Biochemist: The target is an ABM domain-containing protein from an Acidimicrobiaceae bacterium: MTKKIRFWAEYDVKPGCIDQLREVVQQQSRWAEDGEPGSLAMNWYLSPDGSRLYTFATEEDMDATWFHSKRWSENPFAEPFGELVETRRMCMYGPIDDKYKELMSKAGIEIEYFEWLTGFDRQTN

The starting nanobody, numbered sequentially along its chain, is: DVQLQASGGGSVQAGGSLRLSCVASQNLSELLFVGWYRQVPGSQRERVALIFSGFRIYAGSVEGRFTISRDNAKNSIYLQMNNLKPEDSAVYYCRAIDEDEYWGQGTQVTVSS

Predicted complex (target, then binder):
């Protein structure tokens, strides 16, 4: 039913990096908001002690997902972000294209995929 | 068609460092994946490091010692290799993947004990 694609990732935050992390994550969230109209939501969450970082994002469909993935290669904050964290887990939810999955597998990118079962999204102003 | 030119290999003693470079003929931002692979004679190429959509993925054997980076202004990817071990000796290849996959010519890294 829904065409939306959701993305979840878990990161460990390197010691001593929390202040720089907050700046970089805010910058790259703005980068997405300013240039990716199909990215409906991108939210970042820290554990209380600042050692674990999570992101949960929503793309309106698979076309928006492709656009985001390719555009993120131009994100000037991606390199600084990558120096502050270690990726622990990546998950994608929804009707992900077989070609997208194939490319991730060929590149050796480990993603857990989950099909949509049921739900709703309430519109808000 | 993407062309990749790798360089920076050489001989070094264990514990030393090398920096590999790879220059792409097309804008790196148009490529979904860029990374480094290595091959020892008689084995398949194995992934060393990869950049995908801002994520950096490393082989466990190099984590903490190697750093992949890219410079979009120079259309280049780099592999900084620190604390090199004899087991790191291999031909190193840069790779790009989109609808097709593209490989650079290899650059030899030799680490002596």
């Amino acid at each position: 039913m829904t065409k939306k694609i959701r993305f979840w990732a878990e990161y460990d935050v390197k010691p001593g990096c929390i202040d720089q992390l907050r700046e970089v994550v805010q910058q790259q969230s703005r980068w997405a908001e300013d240039g990716e109209p199909g990215s409906l939501a991108m939210n970042w969450y820290l554990s209380p002690d600042g050692s674990r970082l999570y992101t949960f994002a929503t793309e309106e469909d698979m076309d928006a997902t492709w656009f985001h993935s390719k555009r993120w290669s131009e994100n000037p904050f991606a390199e600084p972000f990558g120096e502050l964290v270690e990726t622990r887990r990546m998950c994608m939810y929804g009707p992900i294209d077989d070609k997208y999955k194939e490319l991730m597998s060929k590149a050796g990118i480990e993603i857990e995929y989950f099909e949509w079962l049921t739900g709703f999204d309430r519109q808000t102003n | 068609d993407v062309q990749l030119q790798a360089s920076g290999g050489g001989s070094v003693q264990a514990g030393g460092s090398l920096r590999l470079s790879c220059v792409a003929s097309q804008n790196l931002s148009e490529l979904l994946f860029v990374g480094w692979y290595r091959q020892v004679p008689g084995s398949q190429r194995e992934r060393v490091a990869l950049i995908f959509s801002g994520f950096r993925i490393y082989a466990g054997s190099v984590e903490g010692r190697f750093t992949i980076s890219r410079d979009n202004a120079k259309n280049s990817i780099y592999l900084q290799m620190n604390n090199l071990k004899p087991e790191d000796s291999a031909v190193y290849y840069c790779r790009a993947i989109d609808e097709d996959e593209y490989w650079g010519q290899g650059t030899q890294v030799t680490v002596s004990s």

All structures and binding outcomes here are computed predictions, not measurements.

The first mutant combines S53Y and R95D. Ser53 in CDR2 rests against target Trp72, and Arg95 in CDR3 grazes target Lys106. Would it lose grip?

Structural biologist: Yes, its predicted grip loosens. No reliable pose emerges, so contacts cannot explain the loss or assign it to either replacement.

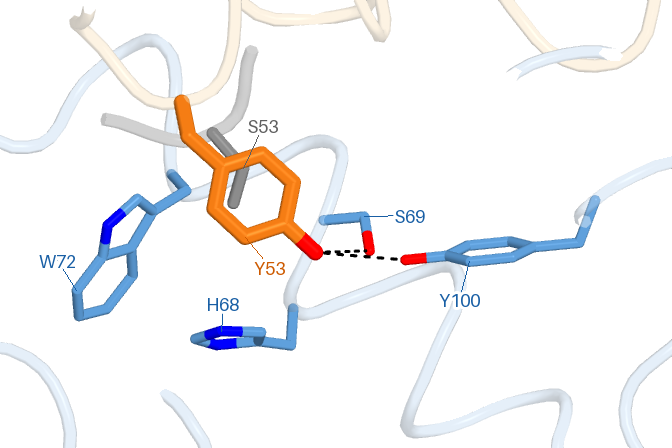
S53Y is shown near target Ser69 and Trp72, with the old side chain gray, the new one orange and target residues blue. Throughout, dashed lines are the polar contacts of just the one model drawn; the text goes by what most predictions agree on, which may be fewer bonds.

Biochemist: Binder Phe52, in CDR2, packs against target Met104 and Ile109. What's the verdict on F52R?

Structural biologist: Unfavorable: weaker predicted binding. The pose is uncertain, but a charged arginine probably suits those greasy side chains poorly.

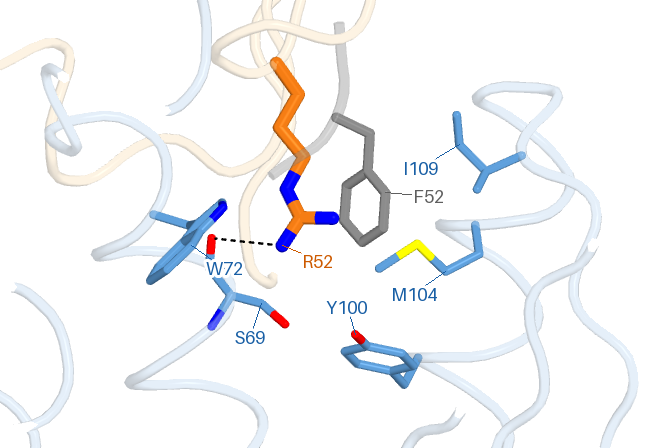
F52R is shown with target Tyr100, Met104 and Ile109.

Biochemist: Is F52Y, at that same contact, good or bad for binding?

Structural biologist: Neither, in the prediction. Tyrosine keeps both contacts and hydrogen-bonds to target Tyr100, while binder Glu99 reaches target Lys99. The ring seems to matter more than the added hydroxyl. We keep the starting design as the parent sequence.

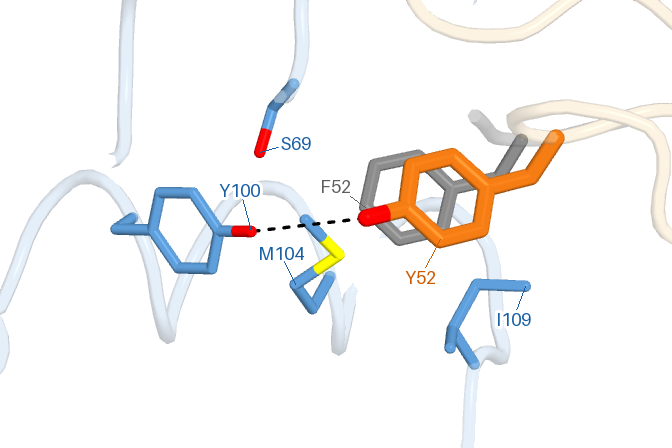
F52Y is shown with target Tyr100, Met104 and Ile109.

Biochemist: Binder Ser53 contacts target Trp72, and Phe55 brushes target Tyr11 and Thr87. Do S53H and F55M together impair binding?

Structural biologist: No, predicted binding is left intact. His53 lies against target Ser69 and Trp72, while Met55 only skims target Thr87 and Met90. Both appear tolerated, but neither is kept.

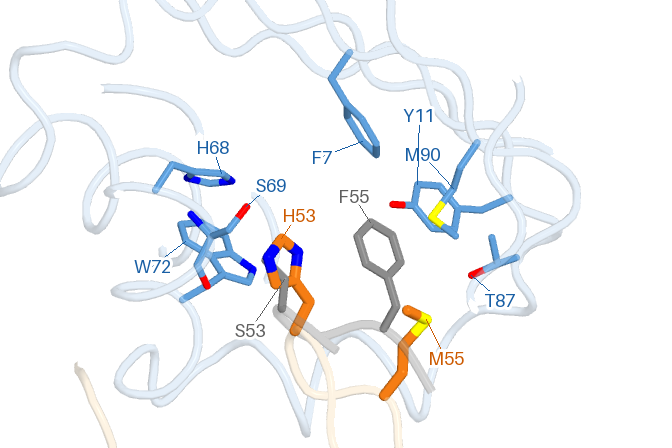
S53H and F55M are shown with target Tyr11, Ser69, Trp72, Thr87 and Met90.

Biochemist: Next come F33L and F52D. Phe33 in CDR1 covers target Leu103, Met104, Ala107 and Ile109, sharing Met104 and Ile109 with binder Phe52. True or false: this mutant and the parent sequence bind about equally?

Structural biologist: False; it is predicted to bind worse, and its placement is unreliable. I suspect the charge on Asp52 beside a hydrophobic patch, although F33L may contribute.

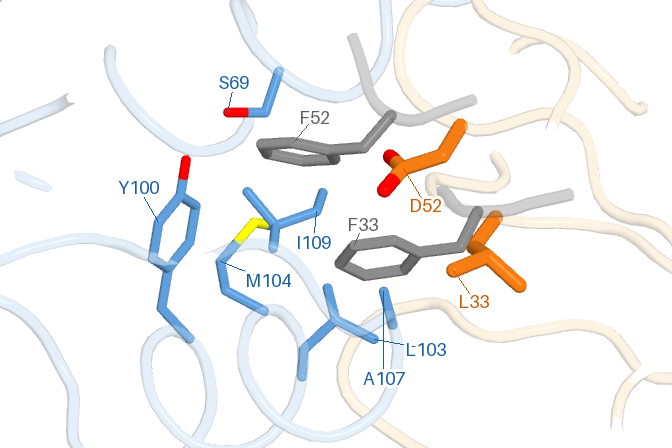
F33L and F52D are shown with target Leu103, Met104, Ala107 and Ile109.

Biochemist: Now take E30G, S53Y and E101D. Glu30 in CDR1 has no lasting contact, Ser53 meets target Trp72, and Glu101 in CDR3 grazes target Lys106. Do they strengthen binding?

Structural biologist: Yes, predicted binding strengthens, and this becomes the parent sequence. Tyr53 packs against target Ser69 and Trp72 and hydrogen-bonds to Ser69. Gly30 lightly touches target Lys70, Ser73 and Glu74, and Asp101 still just reaches Lys106. The tyrosine's fit is a plausible cause, though no replacement is isolated. Its presence here also casts suspicion on R95D in the first mutant.

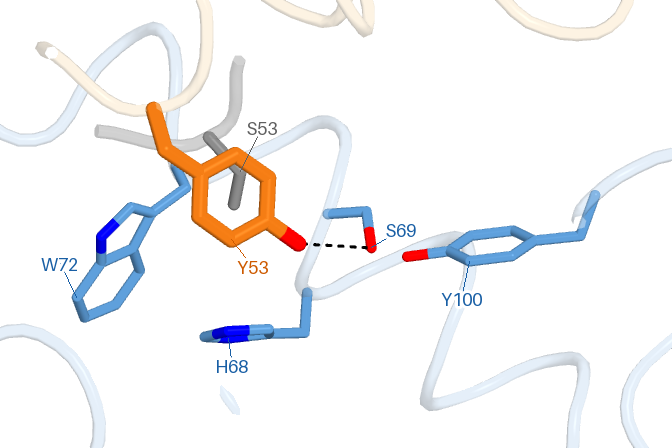
S53Y is shown with target His68, Ser69, Trp72 and Tyr100.

Biochemist: Binder Phe52 sits on target Met104 and Ile109, and Ile97 in CDR3 on target Leu103. With F52Y and I97M, would the grip slip?

Structural biologist: No, it is expected to tighten, and both are carried forward. Tyr52 adds target Met90 and Met97 adds target Ala107, though binder Glu99 loses a backbone hydrogen bond to target Lys99. Since F52Y alone changed little, the flexible methionine's reach may be responsible, but that comparison used another parent sequence.

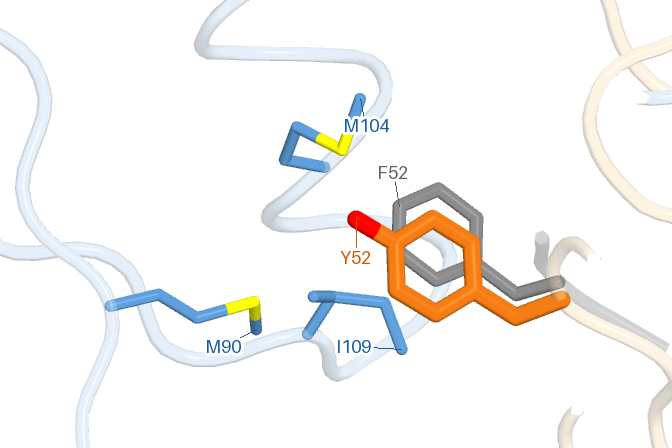
F52Y is shown with target Met90, Met104 and Ile109.

Biochemist: Gly54 in CDR2 lies just within reach of target Ala78, Glu79 and Gly82. What's the verdict on G54S?

Structural biologist: Very unfavorable: much weaker predicted binding. Ser54 presses on target Ala78, and neighboring binder Phe55 loses its packing against target Phe81, Gly82 and Val85. The loop probably needs glycine's small size or backbone freedom to seat that ring.

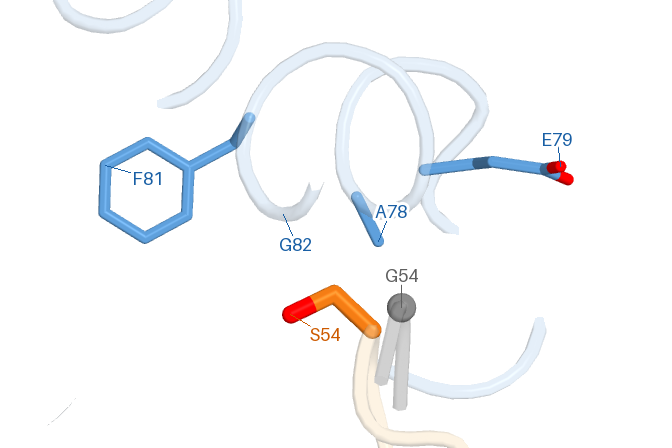
G54S is shown with target Ala78, Glu79, Phe81 and Gly82.

Biochemist: Binder Tyr53 engages target Ser69 and Trp72. Binder Glu99 contacts target Trp66 and Lys99 and forms a salt bridge with Lys70. Are Y53M and E99K together good or bad?

Structural biologist: Bad, as modelled. Met53 retains only Trp72, and the binder's new lysine only target Lys99. Binder Leu32 also trades target Lys70 for Met104. Losing the Ser69 hydrogen bond could hurt, as could putting positive charge among target lysines.

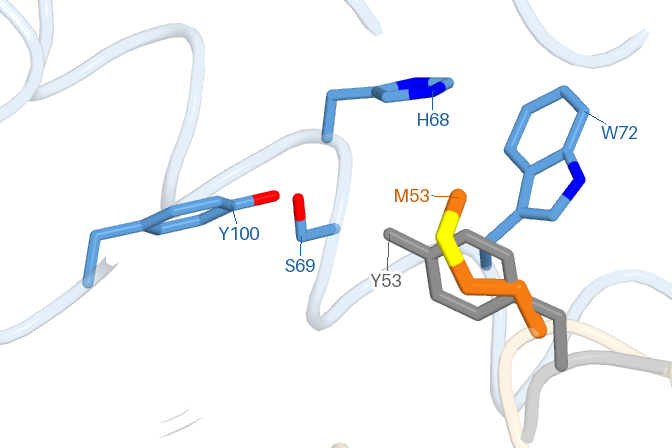
Y53M is shown with target His68, Ser69, Trp72 and Tyr100.

Biochemist: Consider L32A, Y52W and D98S. Binder Leu32 contacts target Ser69, Lys70 and Leu103; Tyr52 contacts Met90, Met104 and Ile109; and Asp98 skims Lys70 and Leu103. Is binding impaired?

Structural biologist: No, computed binding holds about level, and the parent sequence stays. Trp52 keeps all three partners and Ser98 packs on target Lys70, but Ala32 hardly reaches Ser69. Elsewhere, binder Tyr53 loses its hydrogen bond, while binder Asp101 gains a salt bridge to target Lys106. Gains and losses may cancel.

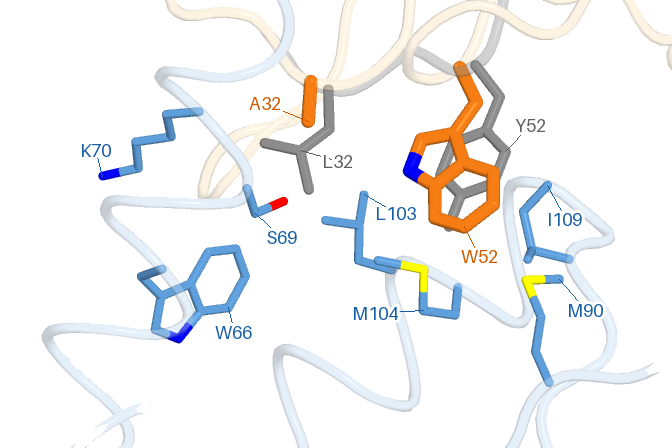
Y52W and L32A are shown with target Ser69, Lys70, Met90, Leu103, Met104 and Ile109.

Biochemist: The backbone of binder Gly30 hydrogen-bonds to target Ser73. True or false: G30S binds about as well as the parent sequence?

Structural biologist: False; predicted binding is worse. Ser30 merely brushes target Lys70 and Ser73, and binder Ser29 takes up a backbone bond to Ser73 instead. Binder Phe55 also gains target Tyr11. Glycine may allow a loop shape that side chains disturb.

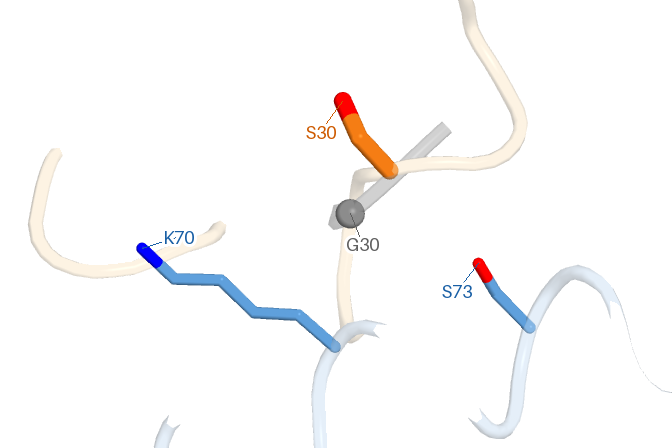
G30S is shown with target Lys70 and Ser73.

Biochemist: Binder Leu31, Ile57 and Asp101 only graze target Ser73, Ile109 and Lys106, respectively. Do L31F, I57T and D101L strengthen binding?

Structural biologist: No, predicted binding gets far weaker. The backbones of binder Phe31 and Ser29 bond to target Ser73, while Gly30 lets go. Thr57 makes no stable contact, Leu101 skims target Leu103, and binder Met97 and Glu99 lose target Ala107 and Lys99, respectively. A shifted CDR1 or the missing negative charge could matter, but the replacements cannot be separated.

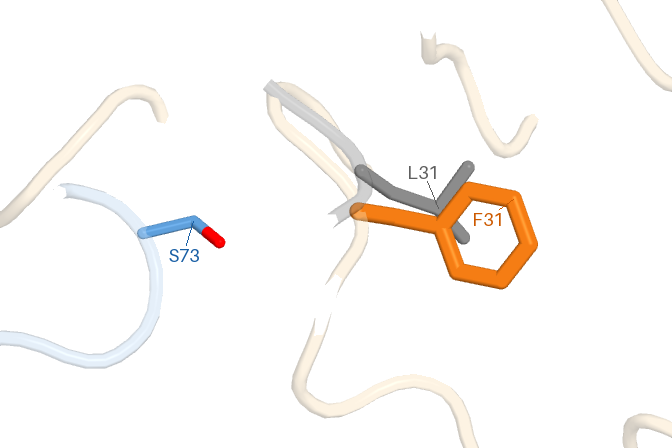
L31F is shown with target Ser73.

Biochemist: Binder Gly30 bonds to target Ser73, and Tyr53 holds target Ser69 and Trp72. Would G30Y with Y53D weaken the grip?

Structural biologist: Yes, the modelled grip loosens. Tyr30 keeps the backbone bond and adds packing on target Lys70, Arg71 and Glu74. Asp53 touches and hydrogen-bonds to Trp72 but leaves Ser69. The extra contacts may not repay the loss of the ring at 53 or the glycine at 30.

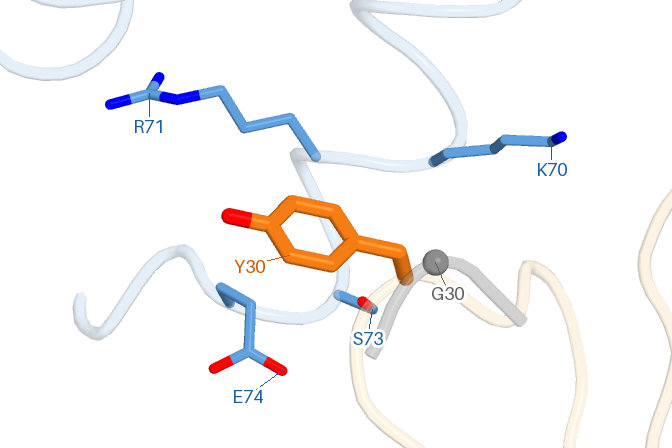
G30Y is shown with target Lys70, Arg71, Ser73 and Glu74.

Biochemist: Leu32 in CDR1 lies against target Ser69, Lys70 and Leu103. What's the verdict on L32I?

Structural biologist: Favorable: stronger predicted binding, giving a new parent sequence. Ile32 keeps those partners and adds target Trp66. Binder Glu99 shifts its packing from target Lys99 to Lys70, and Asp101 pairs with target Lys106. Branching nearer the backbone probably fits this spot better while keeping it hydrophobic.

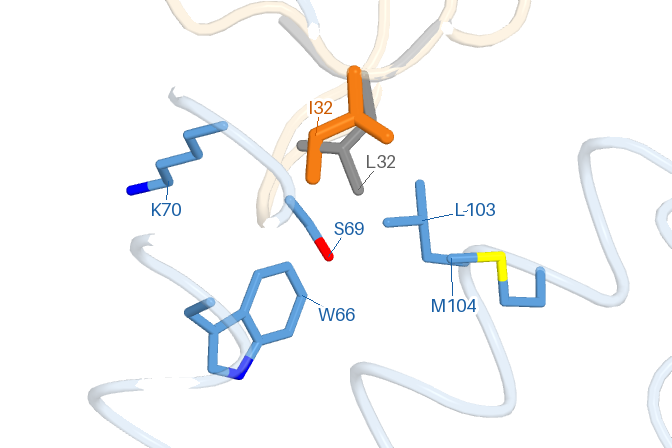
L32I is shown with target Trp66, Ser69, Lys70, Leu103 and Met104.

Biochemist: Binder Phe33 spans target Leu103, Met104, Ala107 and Ile109, while Tyr52 now packs only on Ile109. Good or bad: F33I with Y52F?

Structural biologist: Good, by prediction, and both are kept. Ile33 contacts just Leu103 and Ala107, while Phe52 covers target Met90, Met104 and Ile109. Binder Asn72 hydrogen-bonds to the backbone of target Ser73, Met97 moves from target Ala107 to Lys106, and Glu99 loses packing on Lys70. A smaller residue at 33 may let the ring at 52 settle, though neither replacement is isolated.

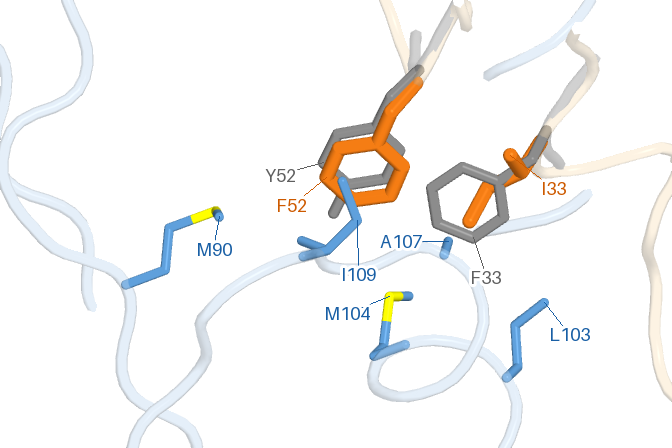
F33I and Y52F are shown with target Met90, Leu103, Met104, Ala107 and Ile109.

Biochemist: Binder Ile32 nestles among target Trp66, Ser69, Lys70 and Leu103. Does I32T impair binding?

Structural biologist: Yes, predicted binding is severely impaired. Thr32 hydrogen-bonds to Ser69 but gives up the packing, and binder Asp101 loses its salt bridge, despite some new contacts elsewhere. A polar group probably suits this site poorly. Size alone may not explain it, since alanine was tolerated, albeit alongside other replacements.

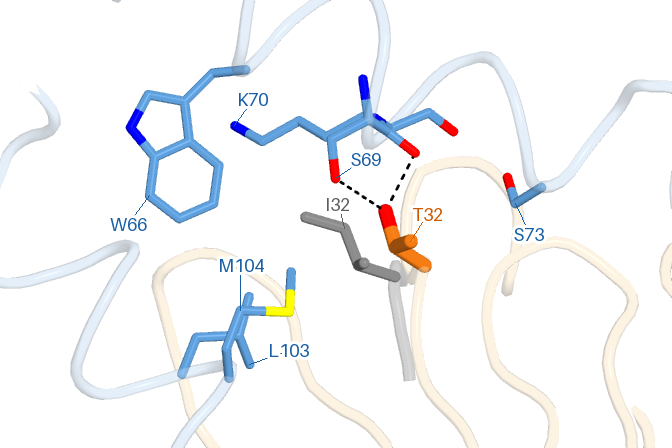
I32T is shown with target Trp66, Ser69, Lys70 and Leu103.

Biochemist: Which design comes out best overall?

Structural biologist: The one carrying E30G, L32I, F33I, S53Y, I97M and E101D, with position 52 back to phenylalanine. It has a confidently modelled interface and far better predicted binding than the start: DVQLQASGGGSVQAGGSLRLSCVASQNLSGLIIVGWYRQVPGSQRERVALIFYGFRIYAGSVEGRFTISRDNAKNSIYLQMNNLKPEDSAVYYCRAMDEDDYWGQGTQVTVSS

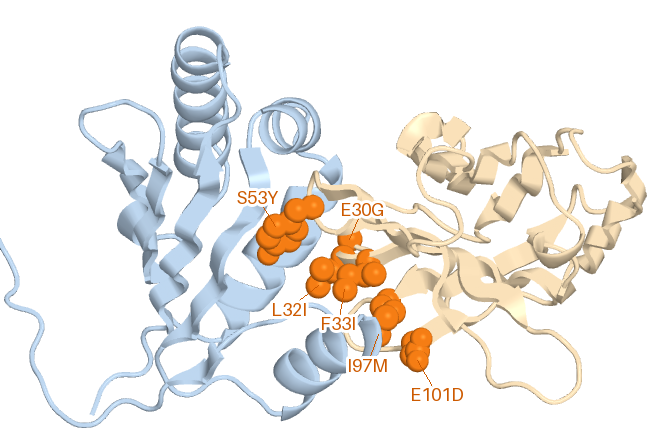
The final complex shows the target in pale blue, the binder in pale orange and side chains differing from the start as orange spheres.

Biochemist: So what does this target want from a binder?

Structural biologist: The predictions favor hydrophobic coverage of target Met90, Leu103, Met104, Ala107 and Ile109, supplied by an aromatic ring at binder position 52 with Ile33, Leu50 and Met97. Along the target helix bearing Trp66, Ser69 and Trp72, they favor isoleucine at 32 and tyrosine at 53. Glycine is preferred at 30, where the backbone meets target Ser73, and at 54, where it appears to let Phe55 reach target Phe81, Gly82 and Val85.

Complementary charges complete the modelled interface: binder Glu99, Asp100 and Asp101 pair with target Lys70, Lys99 and Lys106, respectively, and binder Arg56 with target Glu79.

The predictions argue against charge at 52, threonine at 32 and side chains at either glycine. More tentatively, because those replacements came in combinations, they discourage removing the ring at 53 or the acids at 99 and 101.